Biochemist: The target is an NYN domain-containing protein from a Candidatus Nealsonbacteria bacterium, possibly just one domain of it, and the binder is a 66-residue minibinder.

Target sequence: MPSPEDLSFLAGFDRIVKEIAREIGEIVDVFIFLPPHLASIYGEDLYRAGFFIIVCPKVRDKAGEQIDTTDETLIRFGQRAIDELNITHLCLGSGDKDFGPLVRRATRKGLKIIIATASQQSLATELITLADRIFFYSPTE

Starting binder: MLLLRLSDSPNSPEAIERLARRLVEEWAERLAEADDDDDDGEFIIVANVRDPDGGWRRLTVSYRRN

A model of the two together, with the target as the first chain:
């Protein structure tokens, strides 16, 4: 059962997706990468909103430490999507520098790059340079 | 999170499903290489896919290590 905070998060996410769609047109494929605990909280509501939910397991690295695989999965999926799907824009919901190679791949394929992130402080310089459009959003308000 | 837009037409449900199954196969290989006695490795993709008739259908693709 969603809490008030959960409902605010969903509304913020829905708002930014609609804002982007108003500028570039209908967004027909939205993929959301979540760890299992967030998928248990948000998954059904996001699924009903028409989004693809990818539940990304935690795995152990070579040192035995458990690590989150959401970013790696997003990058791997995104690279294949850039190569195999008929798309015009890559909209990335993160400003993390680790996504630089993904965004560079999209640019080489001629895609327009859109970045949506919480603040300029969370936005890597390389992504600023590569982006055709940047949206800032707060998941709450 | 990854957002995608089609300029002319939506991707076919078959193309989306093929991509999802390939992702699951890729993760199955990764989980097998990391093989240890710790399990819990289940990878699930659940999505709404638009039918050509304008309806929605649920796509579920999963891999379970154990």
């Amino acid at each position: 059962m969603p809490s008030p905070e959960d409902l605010s998060f969903l509304a913020g996410f829905d708002r930014i997706v609609k804002e982007i769609a108003r500028e570039i047109g209908e967004i027909v494929d939205v993929f959301i990468f979540l760890p299992p605990h967030l998928a248990s909280i948000y998954g059904e509501d996001l699924y009903r909103a028409g989004f693809f939910i990818i539940v990304c397991p935690k795995v152990r690295d070579k040192a035995g430490e458990q690590i989150d695989t959401t970013d790696e999965t997003l990058i791997r999926f995104g690279q294949r999507a850039i190569d195999e799907l008929n798309i015009t824009h890559l909209c990335l919901g993160s400003g993390d520098k680790d996504f630089g190679p993904l965004v560079r791949r999209a640019t080489r394929k001629g895609l327009k790059i859109i970045i949506a992130t919480a603040s300029q402080q969370s936005l890597a310089t390389e992504l600023i340079t590569l982006a055709d459009r940047i949206f800032f959003y707060s998941p709450t308000e | 999170m990854l957002l995608l837009r089609l300029s002319d037409s939506p991707n076919s449900p078959e193309a989306i499903e093929r991509l999802a199954r390939r992702l699951v196969e890729e993760w199955a290989e990764r989980l097998a290489e990391a093989d240890d006695d710790d399990d819990d490795g289940e990878f699930i993709i659940v999505a709404n896919v638009r039918d050509p008739d304008g309806g929605w259908r649920r796509l579920t693709v999963s891999y379970r290590r154990n």

What is the site like?

Structural biologist: It combines largely hydrophobic strands with helices bearing both nonpolar and charged side chains. Every structure and binding effect we discuss is computed, not measured. The starting binder, our first baseline, has no reliable placement on the target.

Biochemist: How would you characterise the impact of the binder mutations N11D, E42I and A47P on the bound state?

Structural biologist: It is predicted to be essentially unaltered, so the baseline stays. Two loops change charge, and the second strand gains a proline, which cannot donate a backbone hydrogen bond. The binder's position remains uncertain.

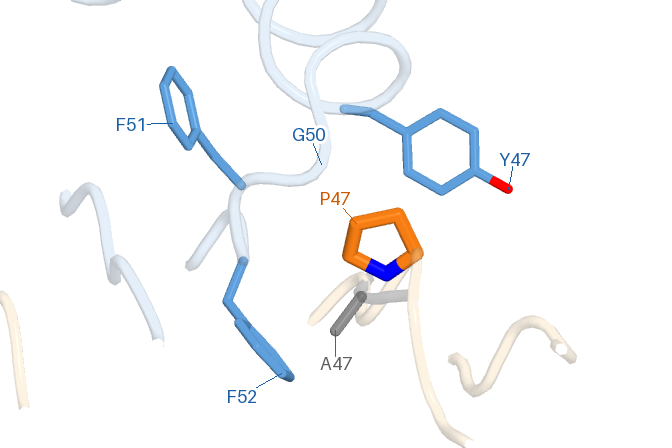
Binder mutation A47P near target Y47, F51 and F52, with the old side chain gray, the new one orange and target residues blue. The close-ups each come from a single predicted structure, whose polar contacts are dashed; the description keeps to bonds found in a majority of the models.

Biochemist: Assume E26D is introduced. Is binding predicted to drop?

Structural biologist: No, it's predicted to stay level. This shortens an acidic side chain in the first helix without settling the binder anywhere, and it isn't retained.

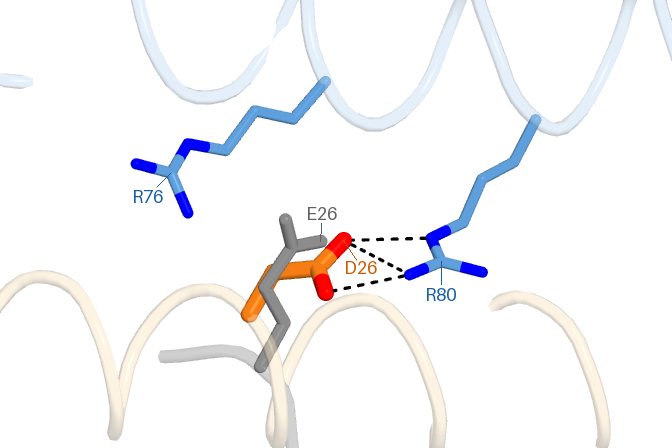
E26D beside target R76 and R80.

Biochemist: M1S, R5H and L19Y: keep or toss?

Structural biologist: Toss; predicted binding worsens. The first strand loses a hydrophobic side chain and a positive charge, while the first helix gains a bulky ring. There are no dependable contacts to explain the decline.

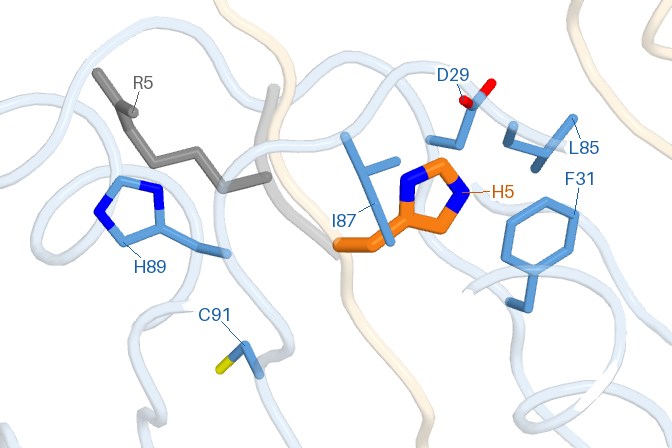
R5H near target D29, F31 and I87, with the old binder superimposed on the new pose.

Biochemist: Up, down or flat: binding after L2S, L19G and E42F?

Structural biologist: Down, in the prediction. Leucines vanish from the first strand and helix, and a loop gains phenylalanine. Glycine may weaken the helix, but that is conjecture for a binder still unplaced.

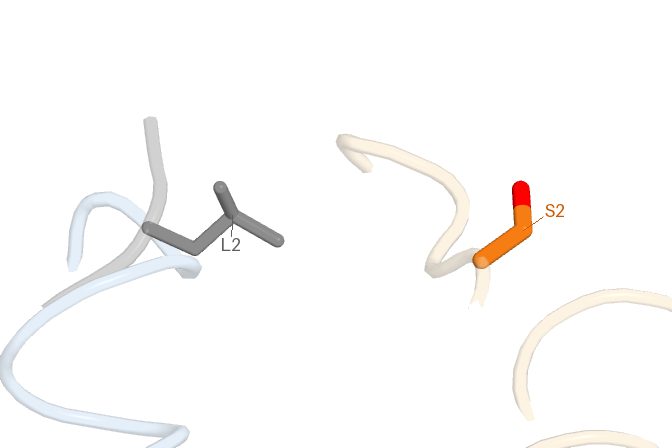
L2S, with the old binder overlaid on the new pose and no target residue near enough to draw.

Biochemist: What do R22M, N48D and R58I do to the bound state?

Structural biologist: It is predicted to be destabilised. The first helix and third strand lose arginines, and the second strand gains an acid. The binder becomes more negative, though without a trustworthy pose I can't tie that to the outcome.

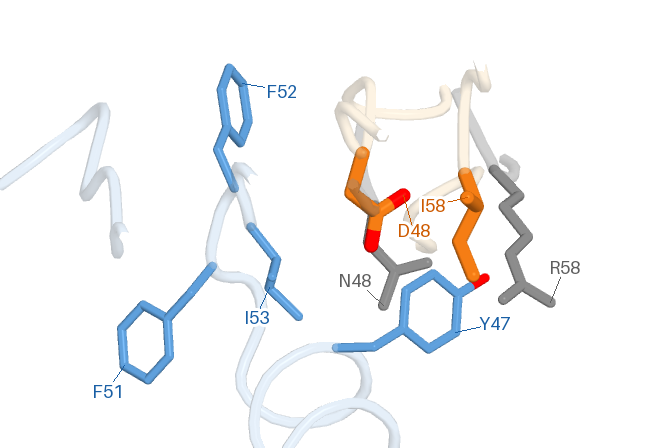
N48D and R58I near target Y47, F52 and I53, with the old binder superimposed on the new pose.

Biochemist: Suppose R5T, D38N and N48W go in. Should binding drop?

Structural biologist: No, it's expected to hold steady. Removing charges from the first strand and a loop, with tryptophan added to the second strand, leaves the docking unresolved. The baseline is still the starting sequence.

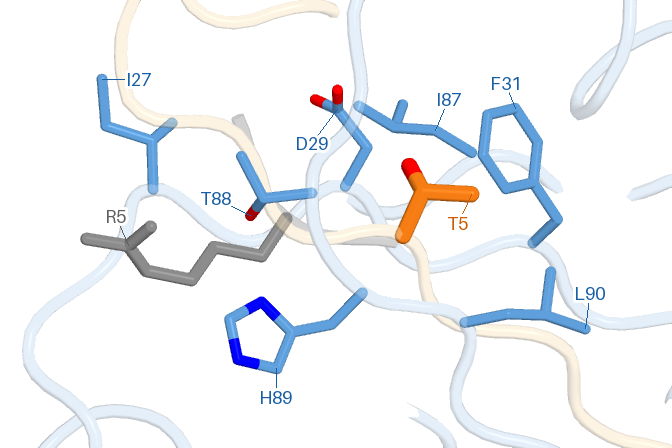
R5T among target D29, F31, I87 and L90.

Biochemist: Keep or toss M1F, L19Y and I45M?

Structural biologist: Toss; modelled binding worsens. These alter the first strand, first helix and second strand, again without a clear pose. Every variant replacing binder L19 has fared worse, which suggests leucine suits that position, although it never changes alone.

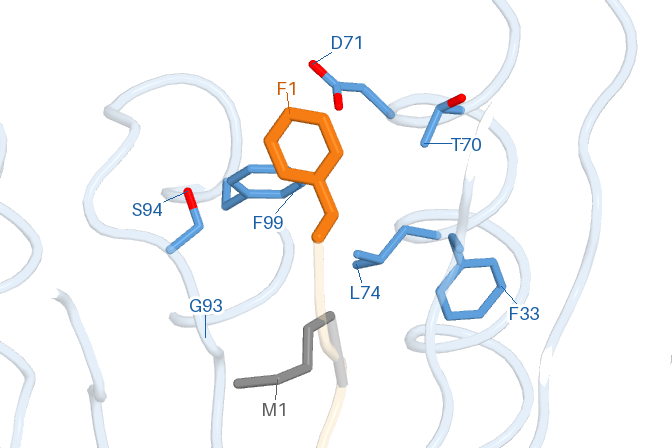
M1F near target F33, L74 and F99.

Biochemist: Up, down or flat after R5E, L23K and V46I?

Structural biologist: Down, as computed. A first-strand charge reverses, a helical leucine becomes charged, and a second-strand side chain grows. Lysine could disrupt a hydrophobic face, but the placement is too uncertain to tell.

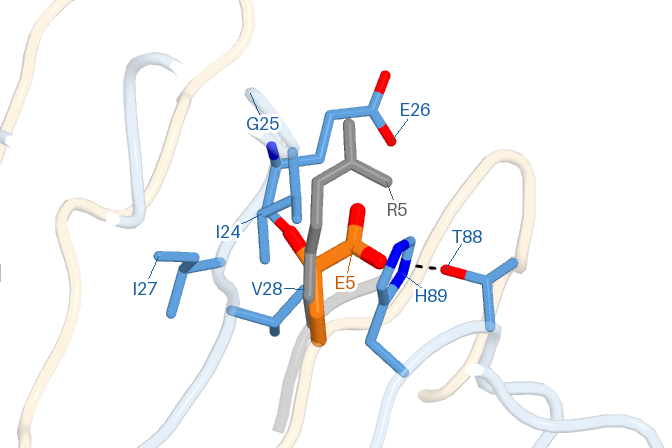
R5E near target E26, I27 and H89.

Biochemist: How does the bound state respond to N11S, I16V and I44L?

Structural biologist: Its predicted stability hardly changes. These conservative mutations in a loop, the first helix and the second strand yield no definite interface, and none carries forward.

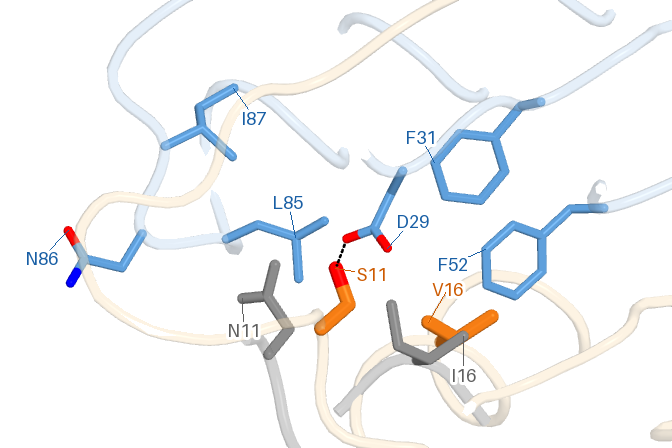
N11S and I16V with target D29, F31, F52 and L85.

Biochemist: Assume L2A, R5L and L6F are introduced. Is binding predicted to drop?

Structural biologist: No, it's predicted to rise, and this variant becomes the baseline. The binder now has a defined pose, with its first strand hydrogen-bonded between two target strands. Binder A2 touches target F13 and makes a backbone bond with G93. Binder L5 pairs with the backbone of target D29 and rests against F31, I87 and L90. Binder F6 nestles among target I20, A21, I24, V28 and H89, its backbone bonding to T88 and H89.

Neighbouring side chains on a strand point opposite ways, and here both faces meet hydrophobic surroundings. Leucine plausibly suits those better than charged arginine, though the three mutations share the credit.

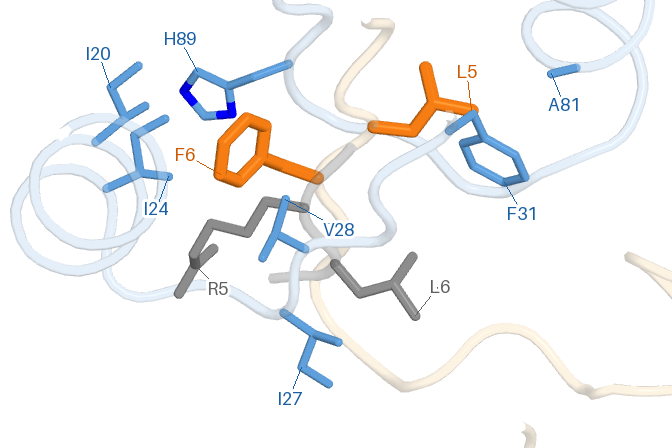
L6F and R5L among target I20, I24, F31 and H89, with the old binder overlaid on the new pose.

Biochemist: A2P, L4V and I44W: keep or toss, binding-wise?

Structural biologist: Either; predicted binding is about the same, so the baseline stands. In the first strand, P2 adds contact with target L10 and V4 with target F13, both preserving their backbone bonds. In the second, W44 still touches target V55 but loses its backbone bond there. Gains and losses may cancel.

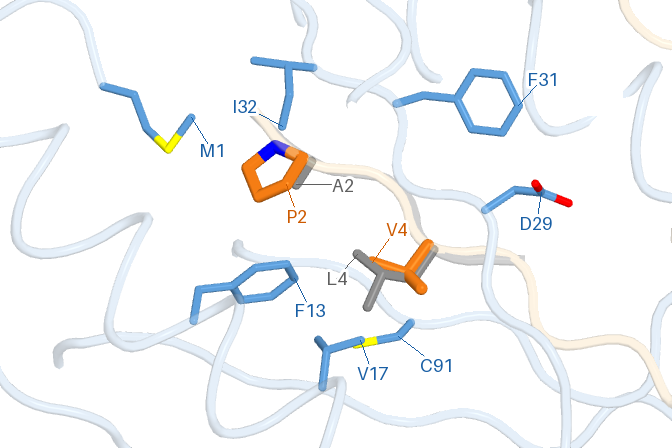
L4V and A2P near target F13, V17 and C91.

Biochemist: Which way does binding go with F6V, D40A and R58Y?

Structural biologist: Flat, by prediction, and the variant is set aside. Binder V6 keeps the backbone bonds but no longer reaches target I20, A21, I24 or V28. Loop residue A40 picks up target V59, and Y58 lies against target Y47 as arginine does. Losing the ring is surprisingly well tolerated, perhaps through compensation elsewhere.

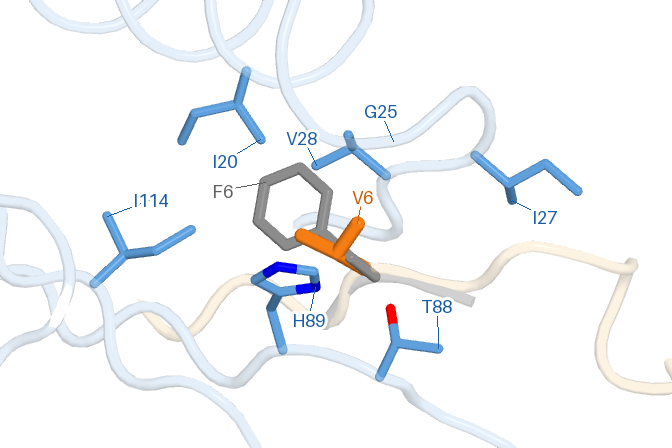
F6V near target I20, V28 and H89.

Biochemist: How would you describe the bound state with R22Y, F43E and N48E?

Structural biologist: About as stable in the prediction, so the baseline holds. Binder Y22 stays against target R80, shedding both a like-charge pairing and a salt bridge to target E84. The second-strand glutamates lose the contacts of F43 and N48, including target I54, P57 and Y47. The pose shifts, and binder R18 now bridges to target E84, possibly offsetting those losses.

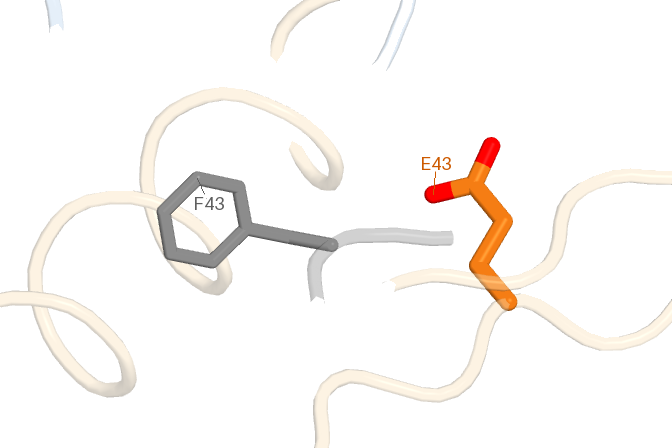
F43E, with the old binder superimposed on the new pose and no target residue within drawing range.

Biochemist: Would D40E be expected to lower binding?

Structural biologist: No, it's predicted to stay level. Either acid in this loop only grazes target P57 and K58, so extra length probably offers little. The baseline keeps D40.

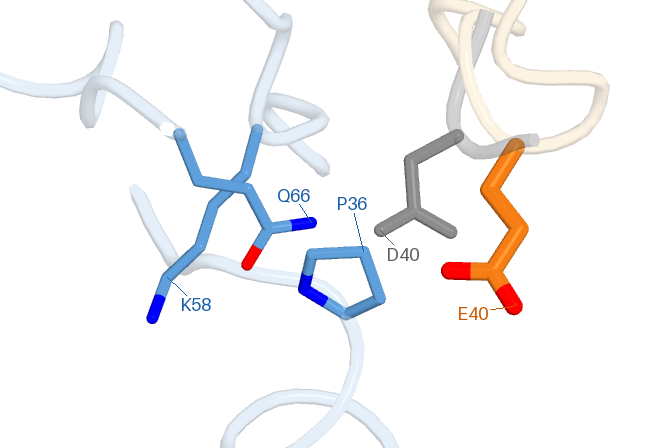
D40E with target P36, K58 and Q66.

Biochemist: And A47G: keep or toss?

Structural biologist: Keep; predicted binding improves greatly, giving a new baseline. In the second strand, alanine rests against target F52, whereas glycine only brushes Y47, F51 and F52. Neighbouring binder V46 gains contact with target I53. Farther away, binder W27 trades target E72 and T73 for P57, and binder E26 loses its salt bridge to target R76.

Glycine is usually unfavourable in strands, but removing the methyl group may let this one settle better against the target. The mutation alone accounts for the gain; the mechanism is an inference.

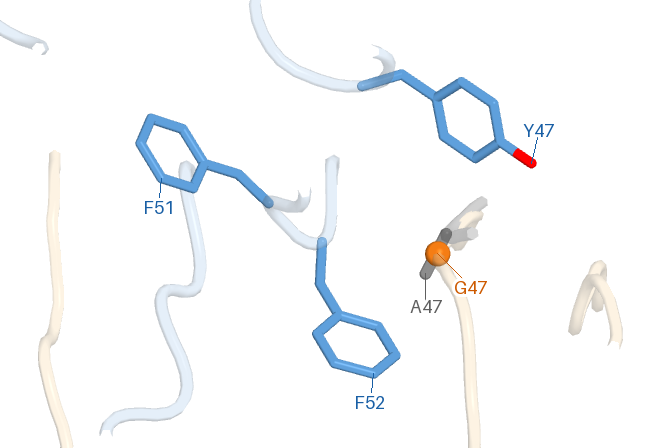
A47G beside target Y47, F51 and F52.

Biochemist: Up, down or flat after D8P?

Structural biologist: Flat, as modelled, so it isn't adopted here. The loop aspartate skims target E26 and T88, while proline sits against N86 and T88. Added contact need not bring a benefit.

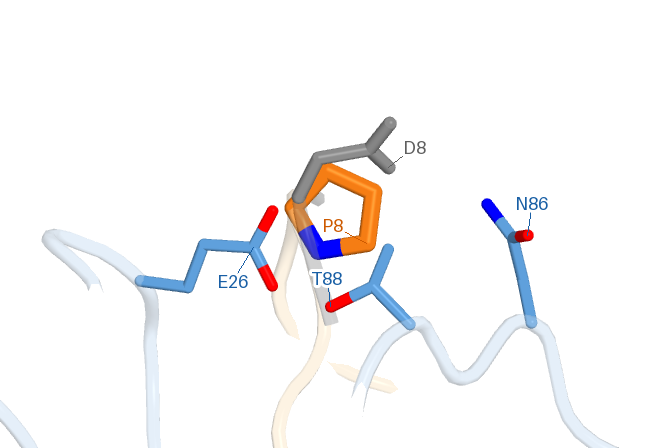
D8P near target E26, N86 and T88.

Biochemist: What is the impact of F6V, R18K and R22I on the bound state?

Structural biologist: It is predicted to be destabilised, and the baseline stays. Binder V6 again gives up the hydrophobic cluster around target I20. In the helix, K18 loses arginine's salt bridge to target E84, while I22 still touches target R80. Since an earlier variant tolerates F6V, I can't blame it alone; losing the ring and salt bridge together may matter.

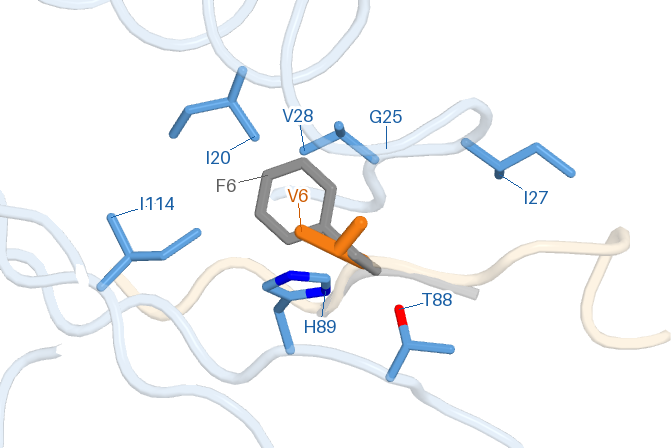
F6V with target I20, G25, V28 and H89.

Biochemist: Assume D8P, N11F and A34L are introduced. Is binding predicted to drop?

Structural biologist: No, it's predicted to rise, and all three carry forward. Binder P8 touches target N86. In the same loop, F11 exchanges asparagine's hydrogen bond to target D29 for packing against it, keeps L85 and adds I87. Helical L34 reaches target V59, where alanine has no lasting contact. D8P alone is neutral, so the larger hydrophobic side chains probably contribute, though their effects aren't separated.

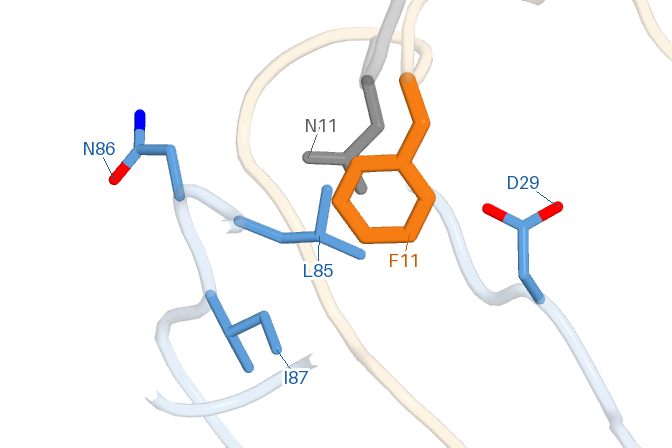
N11F among target D29, L85, N86 and I87.

Biochemist: Which design is best overall?

Structural biologist: That variant, carrying L2A, R5L, L6F, D8P, N11F, A34L and A47G. Its interface is confidently modelled, and its predicted binding is far better than at the start.

Final binder: MALLLFSPSPFSPEAIERLARRLVEEWAERLAELDDDDDDGEFIIVGNVRDPDGGWRRLTVSYRRN

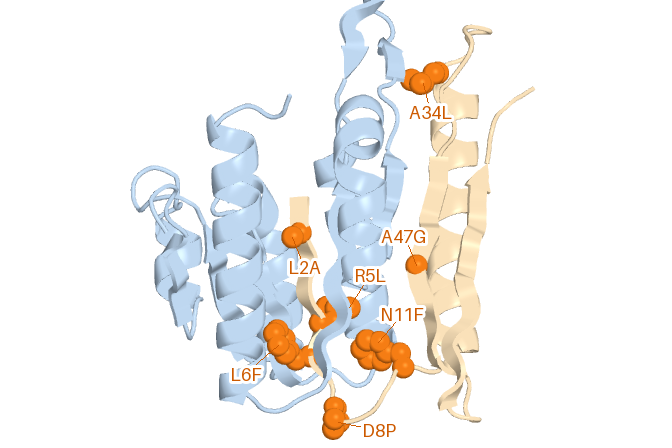
The whole final complex, with the target pale blue, the binder pale orange and side chains that differ from the start as orange spheres.

Biochemist: So what does this target want from a binder?

Structural biologist: The predictions favour a first strand whose backbone pairs with target I27 to F33 on one side and T88 to G93 on the other. Its side chains are nonpolar: compact at binder position 2, leucine at 5 and preferably phenylalanine at 6. The second strand pairs with target I53 and V55, and glycine at binder position 47 is the clearest single advantage.

On the helix, binder L19 and L23 cover target F77, while binder E26 and R30 form salt bridges with target R80 and E72. Larger hydrophobic residues at binder positions 11 and 34 appear useful at the edges.

The predictions argue against charge at binder positions 5 and 23, replacing L19, or giving up F6 and R18 together, although each warning rests on combined mutations.